The target is pyruvate formate lyase-activating protein from Eubacteriales.

Target sequence: MRIFRKGFNYSQDGPGNRLVYHLQSCNFRCKWCSNPESIGKSCALSIDCTVDELVDEIMRSKRMFFDGGGITLTGGEPTMQYEEMIVLLERLKSIGIHTVIETNGSHPRLLEVLPYIDFLIMDVKHYDDEVHRKYTGVSNRQIRDNLEKLCRLQREVLIRIPIINGINNDAQGFLDYFNQWDTSSLTFEFLPYHEYGKEKWEEPYEIQHGFITSEDLEQFKRAFNAHHFKIIET

Starting minibinder sequence: SARRRRRQRKRIRMSVKAMKVLIDMYKEGAFEDMQPLLKQLKREFDAMDDDALKELYAKLREKFPDDLETVGEIMIMVMAQ

Computed backbone of the complex, before any changes:
Amino acid sequence: MRIFRKGFNYSQDGPGNRLVYHLQSCNFRCKWCSNPESIGKSCALSIDCTVDELVDEIMRSKRMFFDGGGITLTGGEPTMQYEEMIVLLERLKSIGIHTVIETNGSHPRLLEVLPYIDFLIMDVKHYDDEVHRKYTGVSNRQIRDNLEKLCRLQREVLIRIPIINGINNDAQGFLDYFNQWDTSSLTFEFLPYHEYGKEKWEEPYEIQHGFITSEDLEQFKRAFNAHHFKIIET
Amino acid sequence: SARRRRRQRKRIRMSVKAMKVLIDMYKEGAFEDMQPLLKQLKREFDAMDDDALKELYAKLREKFPDDLETVGEIMIMVMAQ
Repeated sequence: MRIFRKGFNYSQDGPGNRLVYHLQSCNFRCKWCSNPESIGKSCALSIDCTVDELVDEIMRSKRMFFDGGGITLTGGEPTMQYEEMIVLLERLKSIGIHTVIETNGSHPRLLEVLPYIDFLIMDVKHYDDEVHRKYTGVSNRQIRDNLEKLCRLQREVLIRIPIINGINNDAQGFLDYFNQWDTSSLTFEFLPYHEYGKEKWEEPYEIQHGFITSEDLEQFKRAFNAHHFKIIET
Repeated sequence: SARRRRRQRKRIRMSVKAMKVLIDMYKEGAFEDMQPLLKQLKREFDAMDDDALKELYAKLREKFPDDLETVGEIMIMVMAQ
């Protein structure tokens, strides 16, 4: 497996204190990406690790898994390394390590991952397919199909919505999108726009005026609450 | 016991000081120089009970809020010793 970053993170990438692996490669090219170095096949920080080496490191770190912690796979897009990811996740499940993946939700076999993970975190970047393609480079059609299946299964999923002014700062648009399914198993988290990756881009950074106000964020929370969606109050 | 808690607090204080030095070395790219202190810190962690280790990590996050990513990376390096 190829990774470009690893470290501990508390509560931001699943429950408790987690060892987070950022896997190399992504099929999206989000214009606001915080890790643009992850998009290619390699970067200066890339390291190749076997599944056995990762399991060994995880077991050495187990004492740090406070408050229901464990391992989170993220990065670019962890499903770009689908086969090795499944082998790792299956090994970790067999030894009782709590596992989470963070995904853009675009993989056609996403649902086949579910037996090997304890929790799924899935980004939903836009409800409109044309806008989604414009800002990520990929259609949202597979993501919609996966969302429909997750809702039918009543799978508990954390849906993360990055809110960028001028692109997707429209709570009603997301409500209309999600109201087409039974969302009782979903929990929603709203992530205000950040420029953490801006200086890492080799090309001119394209997002202008992307920041939102605290009031905008609270409006999203109130709108979703009024429609009885479960939200994270962070 | 009170004696045990006092020893654990001393380990925590020493470990916070060691982490500050490790953060500075990491930022300067002095990775080979980190090795003796990483080994020392691993020995301190092995002598901590789980409550003390959890308390230490909470203090590191509080003390170094601008370096949380670096602290997380260094913690992996310590656990690997």

All structures and binding outcomes below were predicted by computation, not measured.

## Round 1: Ala58Phe

With Ala58Phe, predicted recognition of the target improved over the starting design. Ala58, on binder helix 3, had made no steady contact, whereas phenylalanine reached the target's Tyr10, and the neighbouring binder Tyr57 gained contact with target Phe8. Bringing two aromatic rings together probably buried surface that alanine was too short to cover. This design became the reference, the best so far and the base for further swaps.

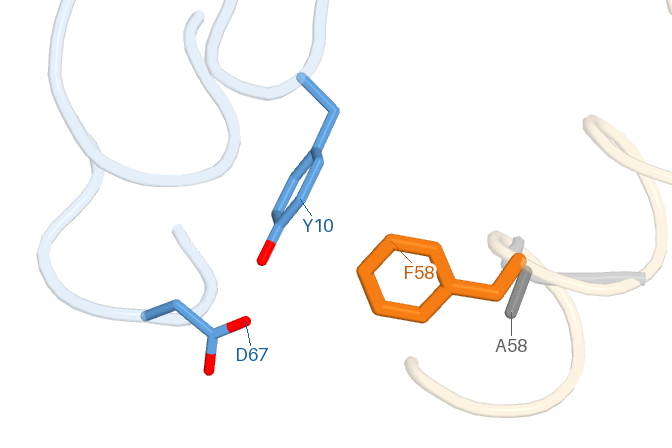
Ala58Phe, with the old side chain in gray, the new one in orange, and target Tyr10 and Asp67 in blue. Dashes in these pictures mark polar contacts in a single prediction; the text follows the consensus of the predictions, so the two can differ.

## Round 2: Glu69Asp

Glu69Asp yielded a binder expected to grip the target about as firmly as the reference, which stayed in place. On helix 4, Glu69 had formed a salt bridge with target Arg5. The shorter aspartate kept the charge but lost the contact, and binder Met79 came away from target Arg60. Neither interaction seemed to contribute much.

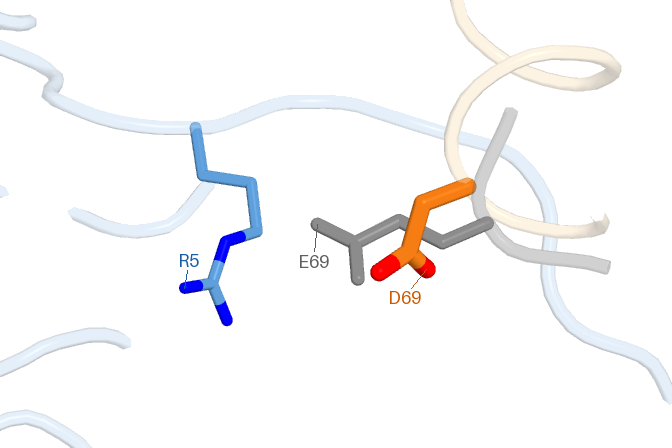
Glu69Asp beside target Arg5.

## Round 3: Glu69Pro

Swapped into the reference, Glu69Pro did not appreciably alter predicted binding and was not kept. The same contacts with target Arg5 and Arg60 disappeared. Proline carries no charge and often strains a helix, so its acceptance suggested a forgiving position.

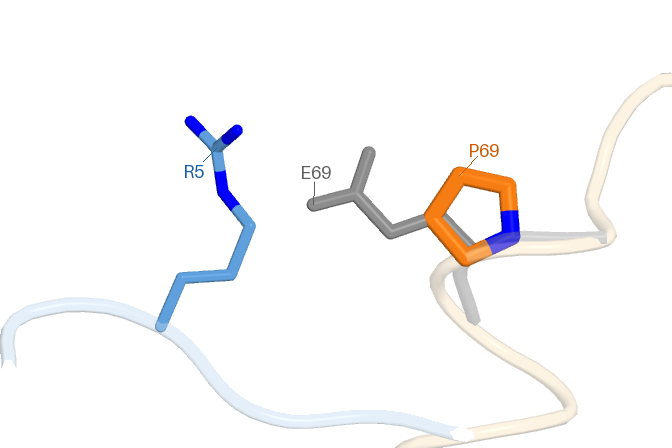
Glu69Pro beside target Arg5.

## Round 4: Lys54Phe

Lys54Phe was modelled next and appeared to impair binding, so it was dropped. Lys54, on helix 3, had both rested against target Phe66 and formed a salt bridge with target Asp67. Phenylalanine preserved only the first interaction. Lysine probably suited this spot because it offered a hydrocarbon stem to the ring and a positive tip to the acid.

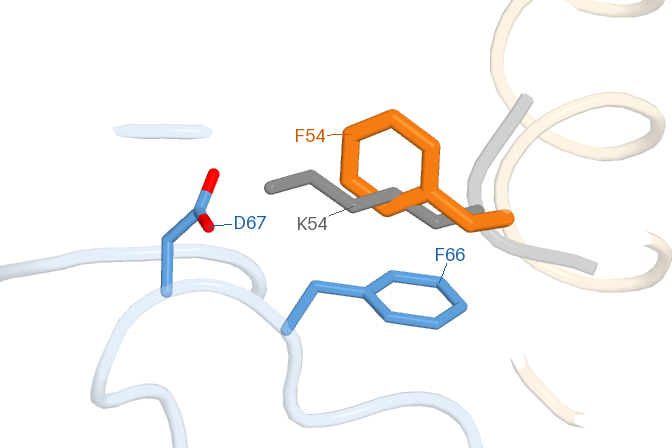
Lys54Phe with target Phe66 and Asp67.

## Round 5: Leu53Asp/Ile76Ser

Introduced together, Leu53Asp/Ile76Ser severely compromised computed affinity and were discarded. Leu53 on helix 3 had lain against target Arg63 and Met64, while Ile76 on helix 4 had covered target Lys6, Gly7, Phe8, Leu19 and Glu57. Neither polar replacement held a steady contact, and the binder adopted a different pose. Lost hydrophobic anchoring was a likely cause, though this round could not divide the blame between the swaps.

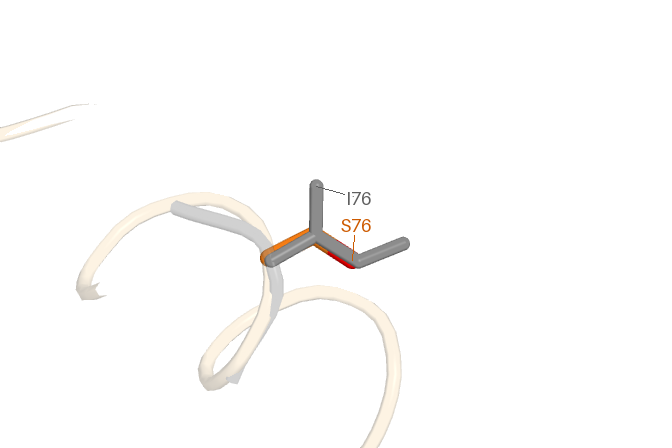
Ile76Ser, with the old binder overlaid on the new pose and no target residue near enough to draw.

## Round 6: Leu53Lys

Modelling suggested that with Leu53Lys the binder lost much of its affinity, and the reference stood. Lysine touched target Phe66 instead of Arg63 and Met64. Target Arg63 also lost its backbone hydrogen bonds from binder Phe45 and Met48 and its salt bridge with binder Asp50. A positive charge placed so near that arginine may have unsettled the whole network holding it.

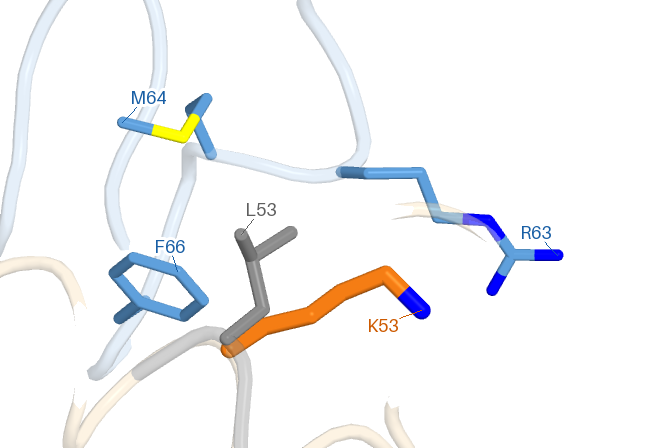
Leu53Lys with target Arg63, Met64 and Phe66.

## Round 7: Phe58Met/Glu69Phe

With Phe58Met/Glu69Phe, predicted recognition continued essentially unaltered, and the pair was not carried forward. Methionine took over the contact with target Tyr10. The new phenylalanine leaned on target Arg5 without the salt bridge, and binder Met79 lost touch with target Ser61. Either both swaps mattered little or their effects cancelled.

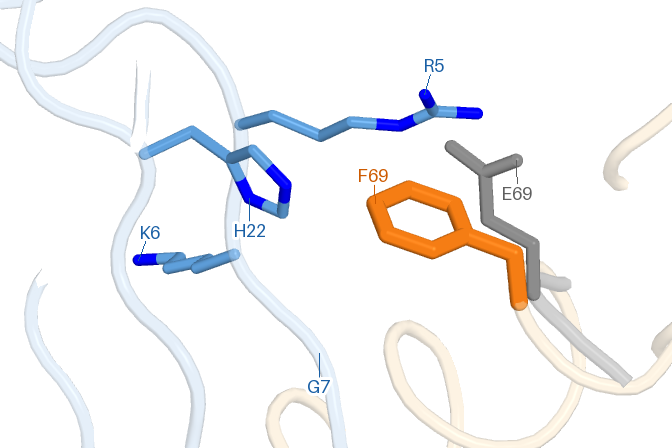
Glu69Phe with target Arg5, Lys6, Gly7 and His22.

## Round 8: Tyr57Trp

Tyr57Trp gave a binder predicted to hold on about as firmly as the reference, so tyrosine stayed. From helix 3, either ring nestled against target Phe8, Asn17, Met64 and Phe66 and hydrogen-bonded to that asparagine. Binder Met79 lost its contact with target Arg60. Tryptophan apparently did the same job, pairing an aromatic face with a polar group, and its extra bulk found no new partner.

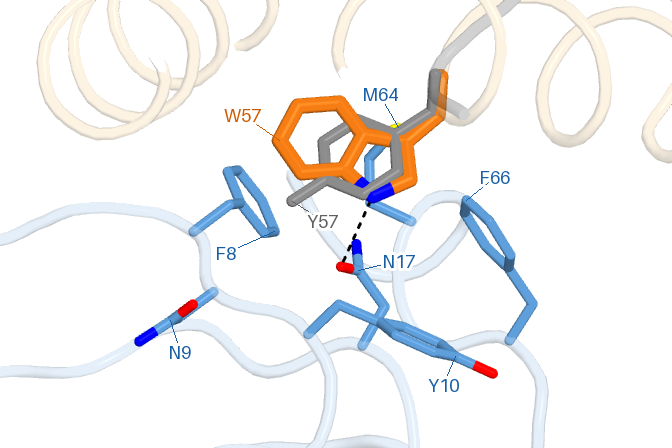
Tyr57Trp among target Phe8, Asn9, Tyr10, Asn17, Met64 and Phe66.

## Round 9: Phe58Met

Placed alone in the reference, Phe58Met made no real difference to computed binding and was not adopted. Methionine again met target Tyr10. Taken with round 1, this implied that the position needed a hydrophobic side chain with enough reach, aromatic or not.

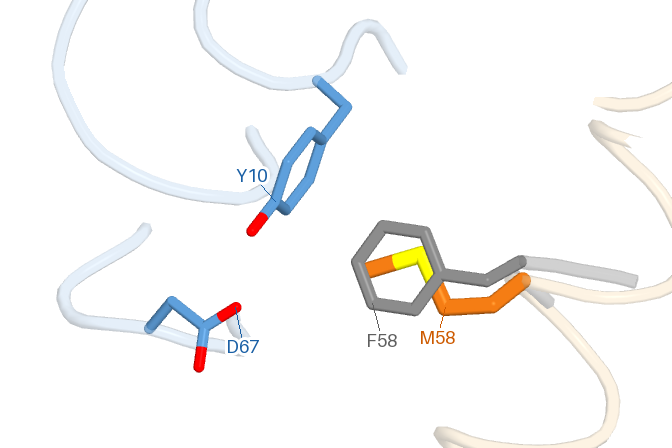
Phe58Met with target Tyr10 and Asp67.

## Round 10: Asp50Tyr

When Asp50Tyr was modelled, it appeared to leave binding largely unaffected, and the reference was retained. This helix 3 residue gave up its salt bridge with target Arg63, while tyrosine lay against target Phe66 and hydrogen-bonded to the backbone of target Asp67. The new interactions plausibly made up for the old one.

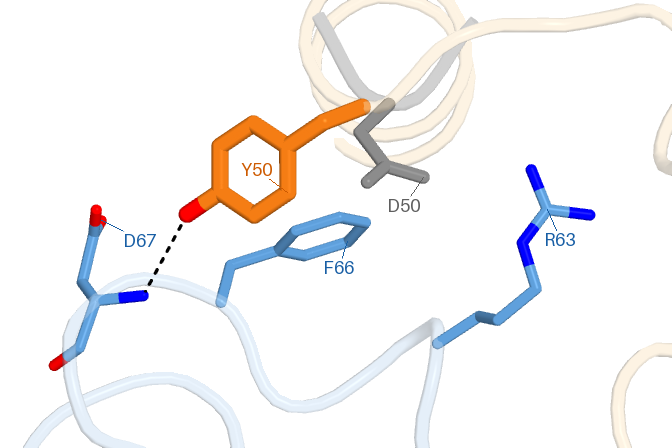
Asp50Tyr with target Arg63, Phe66 and Asp67.

## Round 11: Asp49Glu

Introduced into the binder, Asp49Glu roughly conserved predicted affinity and was set aside. In the loop before helix 3, both acids only grazed target Arg63. Lengthening a peripheral side chain without changing its charge presumably offered the target nothing new.

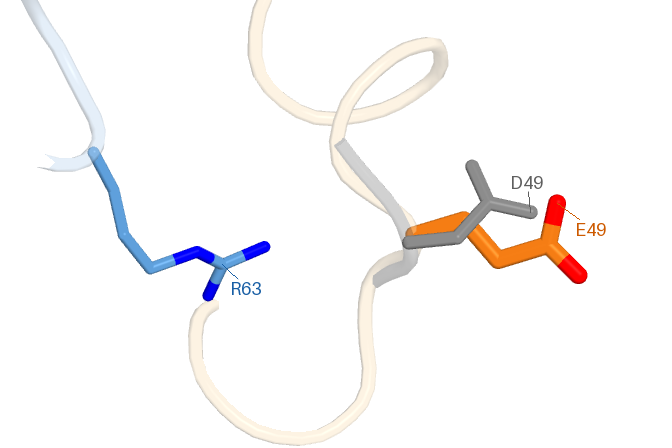
Asp49Glu beside target Arg63.

## Round 12: Gly72Leu

Modelling indicated that the binder lost affinity upon Gly72Leu, so glycine remained. Gly72 on helix 4 had only brushed target Gly7 and Phe8, whereas leucine pressed against that phenylalanine. The added contact did not explain the loss. Perhaps glycine, having no side chain, let the helix sit closer to the target strand.

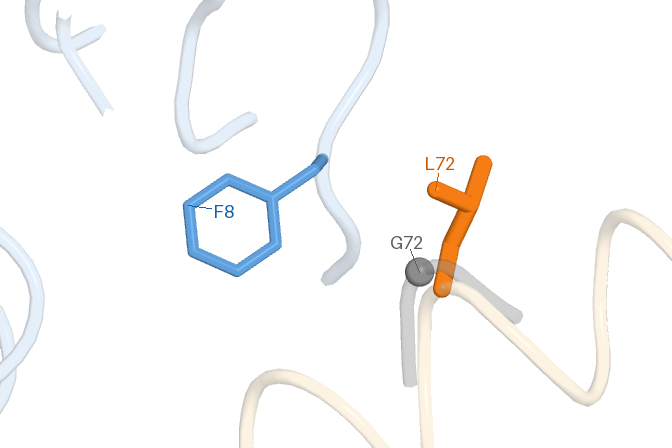
Gly72Leu beside target Phe8.

## Round 13: Leu53Val

With Leu53Val, predicted recognition improved, and this design became the reference. Valine still touched target Arg63 but no longer Met64. Binder Phe45, on helix 2, now settled against both, and binder Tyr57 gained a hydrogen bond to the backbone of target Phe8, although binder Met75 lost contact with that residue. The smaller hydrophobic side chain may have given its neighbours room to fit better.

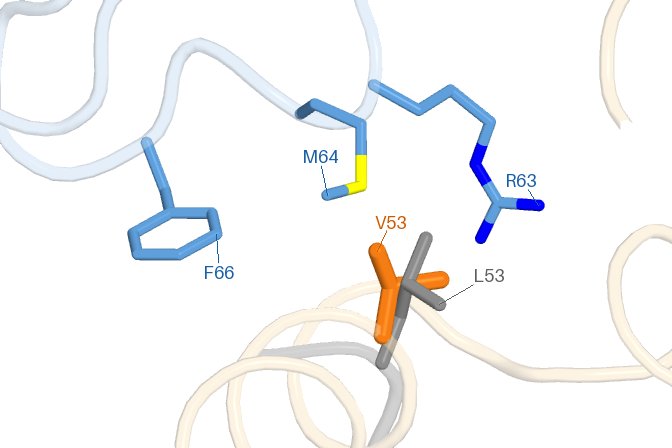
Leu53Val with target Arg63, Met64 and Phe66.

## Round 14: Ile76Leu/Ala80Gln

Ile76Leu/Ala80Gln yielded a binder expected to grip more firmly, and it became the reference. Leucine kept isoleucine's contacts with target Lys6, Phe8, Leu19 and Glu57. Near the end of helix 4, Ala80 had scarcely reached target Arg60. Glutamine lay along target Glu57 and Arg60, hydrogen-bonding to the Glu57 backbone and to target Arg60 and Ser61.

Elsewhere, binder Gly72 formed a backbone-to-backbone hydrogen bond with target Phe8, binder Met75 returned to that residue, and binder Arg61 met target Tyr10. Target Arg63 lost its contact with binder Val53 and its hydrogen bond from binder Phe45. Glutamine's amide offered a tempting explanation for the gain, but neither swap was tested alone.

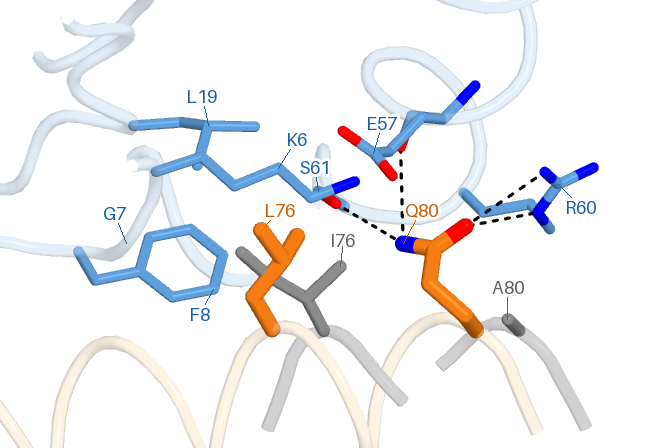
Ile76Leu/Ala80Gln with target Lys6, Gly7, Phe8, Leu19, Glu57, Arg60 and Ser61.

## Round 15: Val53Lys

Swapped into the reference, Val53Lys greatly impaired predicted binding and was rejected. Valine had only skimmed target Arg63, Met64 and Phe66, yet with lysine the binder changed pose and the new side chain found no steady partner. As in round 6, a long, positive residue seemed a poor match for the surroundings of target Arg63. Even a lightly engaged position could be selective.

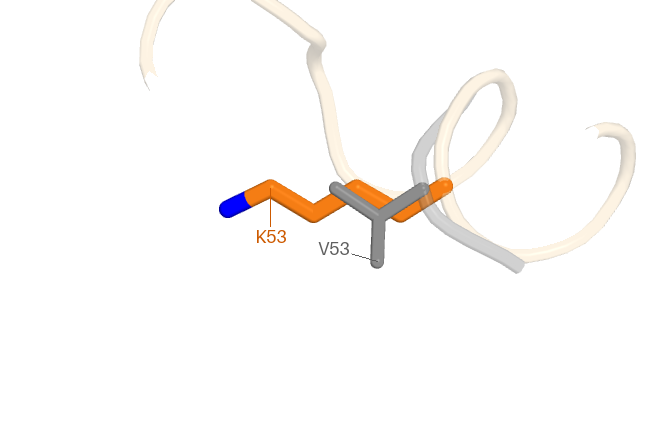
Val53Lys, with the old binder overlaid on the new pose and no target residue near enough to draw.

## The resulting design

The best design came from round 14 and carried Leu53Val/Ala58Phe/Ile76Leu/Ala80Gln. It was predicted to bind far better than the starting design, with a confidently modelled interface.

Final sequence: SARRRRRQRKRIRMSVKAMKVLIDMYKEGAFEDMQPLLKQLKREFDAMDDDAVKELYFKLREKFPDDLETVGEIMLMVMQQ

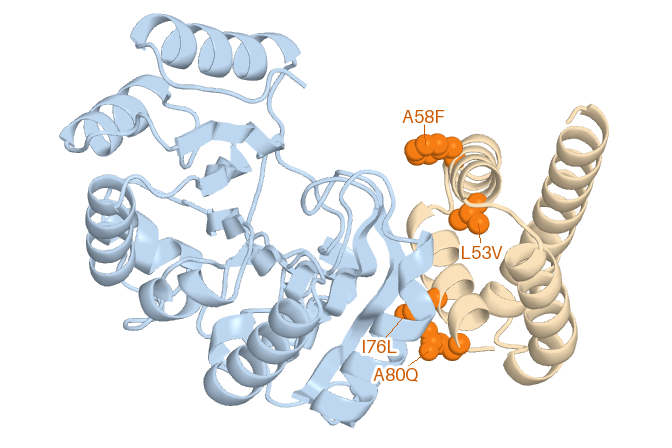
The whole final complex, with the target in pale blue, the binder in pale orange, and side chains that differ from the start as orange spheres.

## What the target wants

The predictions favored a largely hydrophobic binder face over target Phe8, Tyr10, Met64 and Phe66. On the binder, this meant tyrosine or tryptophan at 57, phenylalanine or methionine at 58, and leucine or isoleucine at 76, supported by Phe45, Met75 and Met79, which were never varied. Small residues were preferred at two sites, valine at 53 and glycine at 72.

Around that face, the predictions favored binder Lys54 opposite target Asp67 and, in combination with Leu76, binder Gln80 against target Glu57, Arg60 and Ser61. Binder positions 49, 50 and 69 tolerated the swaps tried. The changes to avoid were lysine at 53, the polar pair Asp53/Ser76, a bulky leucine at 72, and trading the charge at 54 for phenylalanine.